The starting design is a 119-residue nanobody whose three binding loops (CDRs) sit across a patch of helix, strand and loop on a SiaC family regulatory phosphoprotein domain-containing protein from Bacteroidota.

Target: MEKVHILPTNKTPEYLLEPKGNIKIKGRAIDESRTGIPEQVMKWIDSYLLNPADSTEVVIALEFLNSFNTIVLTSILKKMTQLIQQRRKLHIKWYYEEDDVDIFDRGEYISTVIDIPIEFIKTENISDC

Starting nanobody: QVQLVESGGGLVQAGGSLRLSCAASGYTLGRLVAGWYRQAPGKERELVAGISLNGGLTYYADSVKGRFTISRDNAKNTVYLQMNSLKPEDTAVYYCAASWGFFLDDGYWGQGTQVTVSS

Computed backbone of the complex, before any changes:
Amino acid sequence: MEKVHILPTNKTPEYLLEPKGNIKIKGRAIDESRTGIPEQVMKWIDSYLLNPADSTEVVIALEFLNSFNTIVLTSILKKMTQLIQQRRKLHIKWYYEEDDVDIFDRGEYISTVIDIPIEFIKTENISDC
Amino acid sequence: QVQLVESGGGLVQAGGSLRLSCAASGYTLGRLVAGWYRQAPGKERELVAGISLNGGLTYYADSVKGRFTISRDNAKNTVYLQMNSLKPEDTAVYYCAASWGFFLDDGYWGQGTQVTVSS
């Protein structure tokens, strides 16, 4: 299967989806329209789960994340938890800036809902992640 | 300082049961996957069982399915392994572990407790 790179906009994040098990979601998740991007990402993940890498690392580095897109992201990460039934490693890393309580709190919410730990990593500049 | 302390190991006859406990201090287990690994002499360490934050997801090695049960009590900061129908091949040092995901080894580890199953 092929690597997918979805470029960011001012309202939608960058997605890097690598068959080697490197997944990154970065930027700004504030668009509430039906862009088709979440569906594209979910289709890629469905194909990935047919023969996943032994280890999957998901990096989340969002400058902005609203409540609508928190639900979208939760759905994406919940689907990734299927790796556990396939006996594959899943490690979710969540970058946040110290004074961004909203980003940190949304990550904690997601971890509780998907029932899988998220490693929170403080950074001084989230755009460098 | 985070510490994981196992207890409940010992010598048991084949067909018997043991319950392992792992108490954590200095950190709350409720934000981590907890698990039990074992290592028999001359063998690589293997994941025996794992449990998600709230227990909604569990993992068991094929060799222990139906015989072992992992559980956690987050209020007591403790994880358990109930081992039933023990076999000589279950003989190993059992390690409690807590980490950011199933099958990961980049978290916290206990010192281990010996389980010996005699025939």

In CDR1, Arg31 forms a salt bridge with target Glu108. CDR2 gathers hydrogen bonds around target Asp115, while CDR3 lays hydrophobic side chains against target residues including Ile84, His91 and Ile116. Numbering is sequential along each chain, not by an antibody scheme. All structures and binding effects here are computed, not measured. Each step mutates the current lead, the best design so far.

## Step 1

Arg31 pairs with target Glu108, Leu53 rests on target Ile116 and Pro117, and both Leu53 and Asn54 make backbone hydrogen bonds to target Asp115. What do R31W, L53D and N54K do?

Prediction: Computed binding goes down sharply, and no reliable pose emerges. Losing the salt bridge and placing a negative charge near target Asp115 may both contribute.

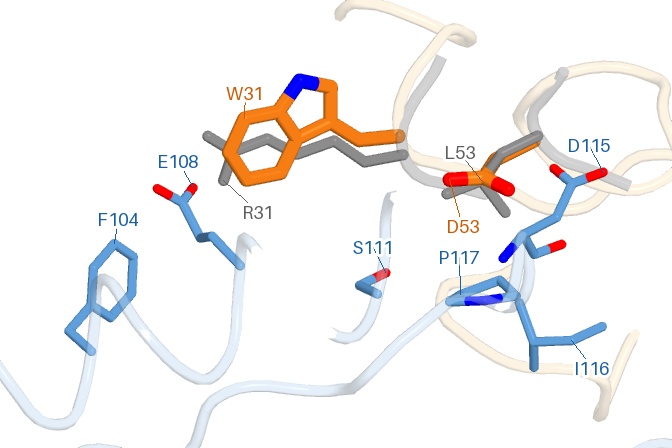
L53D and R31W are overlaid on the earlier pose near target Glu108 and Asp115, with old side chains gray, new ones orange and target residues blue. Each close-up shows one of several predicted models, with close polar atoms joined by dashes; the text goes by what most predictions agree on, which may be fewer bonds.

## Step 2

Ser99 grazes target Pro117, while Trp100 lies against target His91, Ile118 and Glu119. How do S99T and W100R fare?

Prediction: The pair is predicted to be very damaging, leaving the nanobody's placement uncertain. A flexible, charged arginine may be a poor substitute for the broad tryptophan ring.

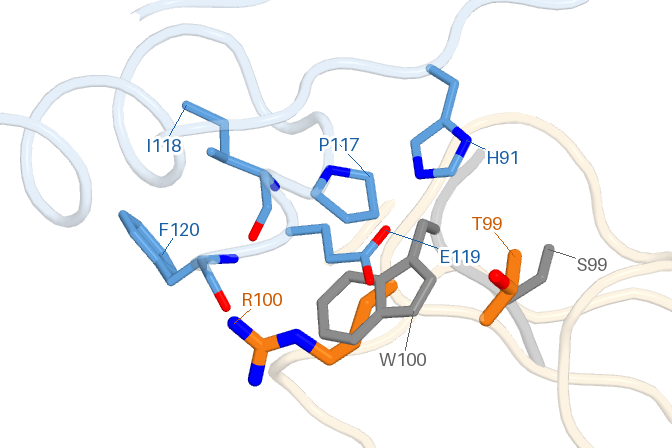
W100R and S99T are overlaid on the earlier pose near target His91, Pro117 and Glu119.

## Step 3

Val33 touches target Pro117, Ser52 hydrogen-bonds to target Asp115, and Tyr59 leans on target Arg87. What follows from V33A, S52N and Y59K?

Prediction: This is expected to be a much weaker binder, with no dependable pose. Lysine may repel target Arg87, and the other mutations could disturb the fit around target Asp115 and Pro117.

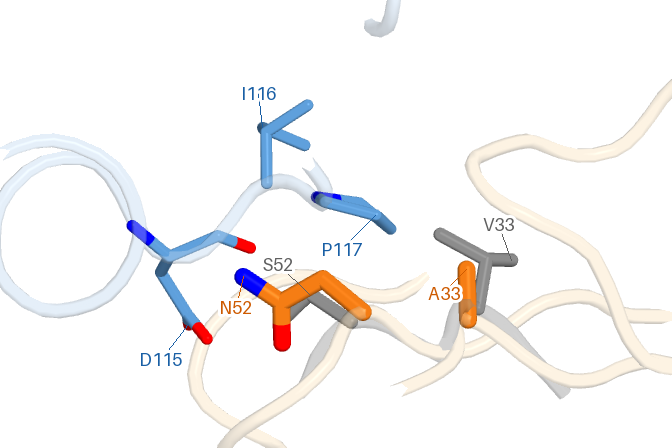
S52N and V33A are overlaid on the earlier pose near target Asp115 and Pro117.

## Step 4

Leu53 meets the target loop from Asp115 to Pro117, whereas Leu57 only brushes target Asp115 and Ile116. What happens with L53M and L57I?

Prediction: Computed binding goes up, and this becomes the current lead. Met53 keeps the old contacts, and Ile57 settles against target Ile84 and Ile116. Isoleucine's different branching may suit that hydrophobic patch, though neither mutation is tested alone.

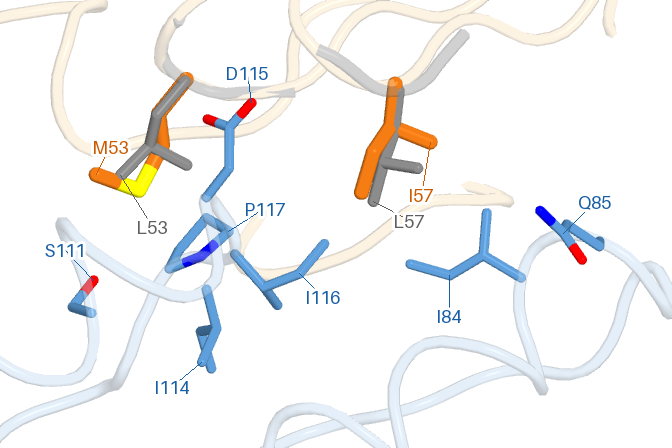
L53M and L57I appear with target Ile84, Asp115, Ile116 and Pro117.

## Step 5

Gly55 skims target Asp115, Tyr59 contacts target Arg87, and Trp100 spans target His91 and Pro117 to Glu119. How does the design respond to G55H, Y59W and W100T?

Prediction: The set is predicted to be very harmful, and its pose is unresolved. Threonine offers far less surface than tryptophan, and histidine may strain the CDR2 turn.

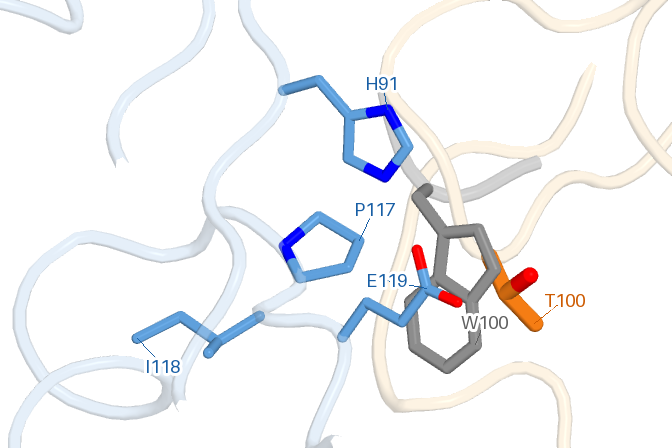
W100T is overlaid on the earlier pose near target His91, Ile118 and Glu119.

## Step 6

Gly101 lightly touches target Leu90, and Phe102 presses on target Ile84 and Ile116. What is the effect of G101N and F102G?

Prediction: Computed binding falls steeply, with no trustworthy placement. Removing the phenyl ring probably uncovers the two target isoleucines, and moving the glycine may reshape CDR3.

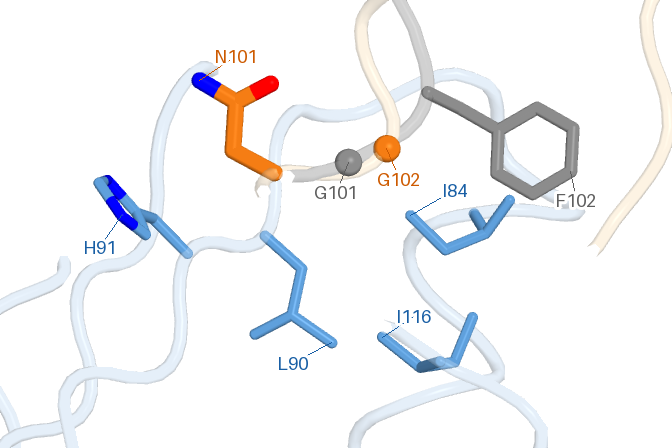
F102G and G101N appear with target Ile84, Leu90 and Ile116.

## Step 7

Phe103 lies against target Arg87 and Arg88, while Leu29 and Asp105 have no lasting target contact. What comes of L29I, F103Y and D105E?

Prediction: The trio is predicted to be advantageous and joins the current lead. Tyr103 hydrogen-bonds to the backbone of target Ile84 and contacts that residue and target Arg87 to Lys89. Its added hydroxyl is a plausible cause, though not an isolated one. Elsewhere, Arg31 trades its salt bridge for a hydrogen bond to target Thr112, and Trp100 loses target His91 and Ile118.

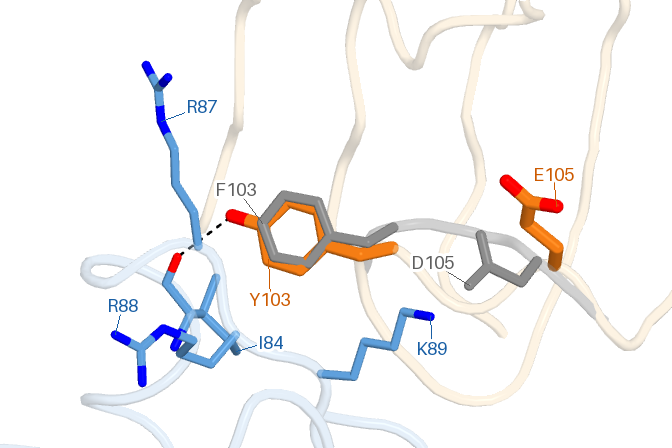
F103Y and D105E appear with target Ile84, Arg87, Arg88 and Lys89.

## Step 8

Val33 sits on target Pro117, and Ile57 on target Ile84 and Ile116. Where do V33A and I57S take the design?

Prediction: A far weaker binder is expected, and no clear pose is found. Both side chains shrink and one turns polar, which likely sacrifices hydrophobic contact.

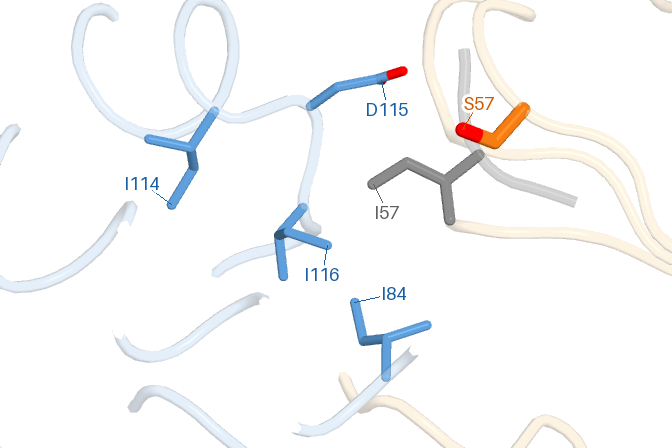
I57S appears with target Ile84 and Ile116.

## Step 9

Ser99 skims target Pro117, Trp100 covers target Pro117 and Glu119, and Leu104 meets target Lys89 and His91. What do S99T, W100P and L104E do?

Prediction: Together they are predicted to be highly damaging, with no reliable pose. The loss of two hydrophobic side chains is only a tentative explanation.

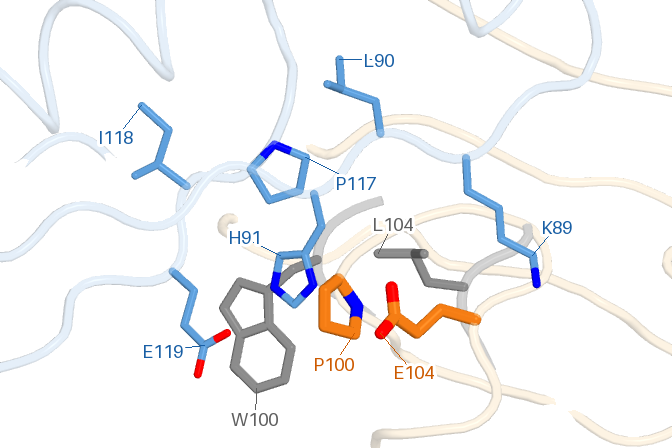
W100P and L104E are overlaid on the earlier pose near target Lys89, His91 and Pro117.

## Step 10

Gly30 has no stable target contact, Trp100 touches target Pro117 and Glu119, and Leu104 touches target Lys89 and His91. How do G30S, W100P and L104E fare?

Prediction: This combination is predicted to be tolerated, about level with the current lead, which stays. Pro100 only grazes target Pro117, and Glu104 hardly reaches target Lys89. These thinner contacts do not explain the result, but they show that lost bulk cannot be the whole story in step 9.

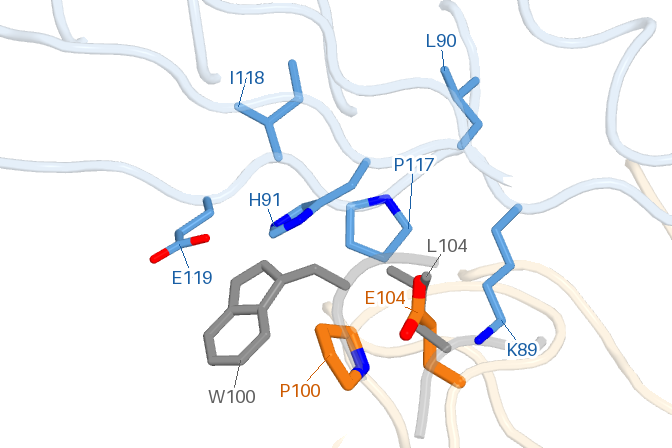
W100P and L104E appear with target Lys89, His91 and Pro117.

## Step 11

Gly30 still lacks a steady partner, and Trp100 still rests on target Pro117 and Glu119. What happens with G30S and W100P?

Prediction: Computed binding drops far, and the placement is uncertain. Only L104E separates this from step 10, so glutamate seems to compensate in that setting, for reasons the contacts leave unclear.

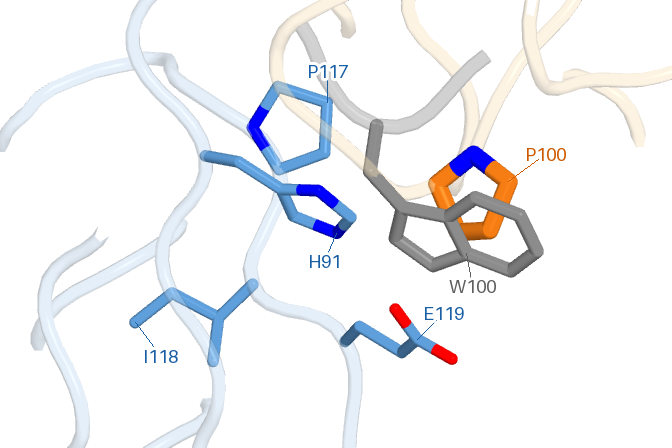
W100P is overlaid on the earlier pose near target Pro117 and Glu119.

## Step 12

Arg31 hydrogen-bonds to target Ser111, Thr112 and the Glu108 backbone. Met53 contacts target Asp115 and Pro117, with a backbone hydrogen bond to the former. What follows from R31V and M53I?

Prediction: The pair is predicted to be very harmful and yields no convincing pose. Valine cannot supply arginine's side-chain hydrogen bonds, and isoleucine, branching close to the backbone, may crowd target Asp115.

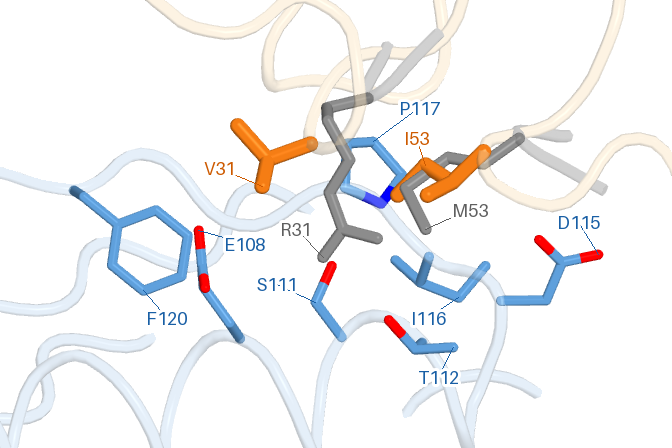
M53I and R31V appear with target Glu108, Ser111, Thr112 and Asp115.

## Step 13

Gly101 brushes target Leu90, Phe102 covers target Ile84 and Ile116, and Leu104 lies on target Lys89 and His91. What is the effect of G101M, F102Q and L104T?

Prediction: The variant is expected to be a much weaker binder. Met101 gains contact with target Lys89 to His91, but Thr104 scarcely reaches target Lys89, and neither Gln102 nor Ile57 holds target Ile116. The new contacts apparently cannot repay the lost hydrophobic ones.

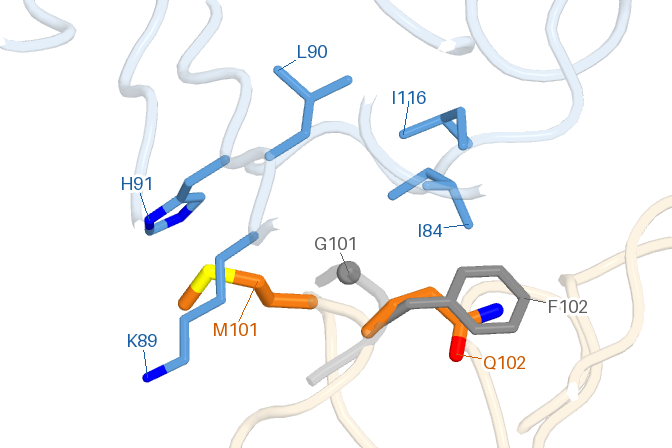
F102Q and G101M appear with target Ile84, Leu90 and Ile116.

## Step 14

Gly30 and Glu105 make no lasting target contact, and Ser99 grazes target Pro117. What comes of G30S, S99T and E105D?

Prediction: These are predicted to be helpful and enter the current lead, restoring the original Asp105. The mutated residues gain no contacts, but Trp100 regains target His91 and Ile118, and binder Asp106 reaches target His91. An indirect effect on loop shape seems plausible.

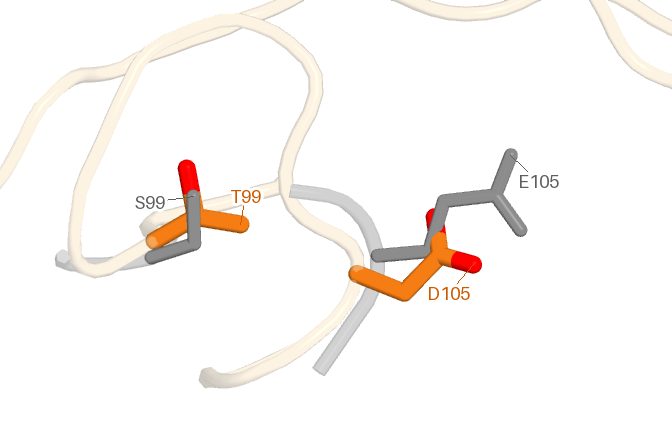
S99T and E105D are shown with no target residue near enough to draw.

## Step 15

Leu32 skims target Pro117, and Val33 rests against it. How does the design respond to L32W and V33L?

Prediction: Computed binding goes down a long way. Both positions touch target Pro117 much as before, but Phe102 loses target Ile116, and Arg31 and Tyr103 lose their hydrogen bonds to the target backbone. The extra bulk may displace neighbouring loops.

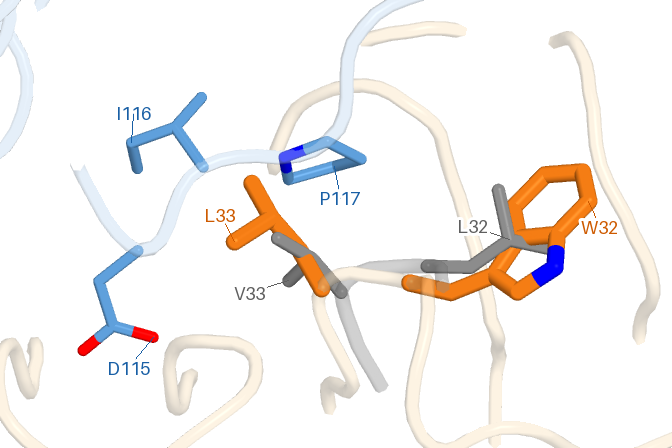
V33L and L32W appear with target Asp115, Ile116 and Pro117.

## Step 16

Met53 meets target Asp115 to Pro117, Tyr59 leans on target Arg87, and Tyr103 engages target Ile84 and Arg87 to Lys89. What do M53Y, Y59W and Y103G do?

Prediction: They are predicted to be severely damaging. Trp59 still touches target Arg87, but Tyr53 keeps only its backbone hydrogen bond, and Gly103 merely brushes target Lys89. Arg31 also loses its bonds to target Glu108 and Thr112. Losses across all three loops probably add up.

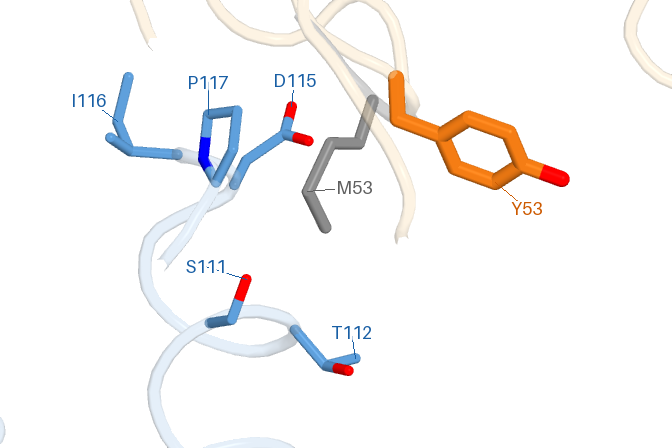
M53Y appears with target Asp115, Ile116 and Pro117.

## What the target wants

The best design comes from step 14 and is expected to be a far stronger binder than the start. It carries L29I, G30S, L53M, L57I, S99T and F103Y.

Final nanobody: QVQLVESGGGLVQAGGSLRLSCAASGYTISRLVAGWYRQAPGKERELVAGISMNGGITYYADSVKGRFTISRDNAKNTVYLQMNSLKPEDTAVYYCAATWGFYLDDGYWGQGTQVTVSS

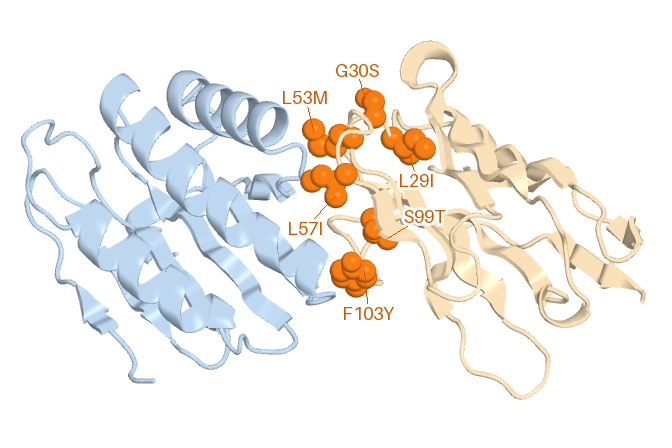
The final complex shows the target in pale blue and the binder in pale orange, with side chains changed from the start as orange spheres.

The predictions favor hydrophobic cover for target Ile84, Ile116 and Pro117, supplied by a compact Val33, aliphatic Met53 and Ile57, and aromatic Phe102. Around it they favor hydrogen bonds: Ser52 and the CDR2 backbone to target Asp115, the long Arg31 to the target helix at Glu108, Ser111 and Thr112, and Tyr103 to the backbone of target Ile84. Tyr59 rests on target Arg87, while bulky Trp100 and Leu104 cover the target strands near His91, although one combination replaces both without predicted cost.

Because the mutations come in groups, single-position lessons remain inferences. On balance, the predictions favor avoiding small or polar residues at binder positions 57 and 102, extra bulk at 32 and 33, and like charges beside target Asp115 or Arg87, while keeping the hydrogen-bonding side chains of Arg31 and Tyr103.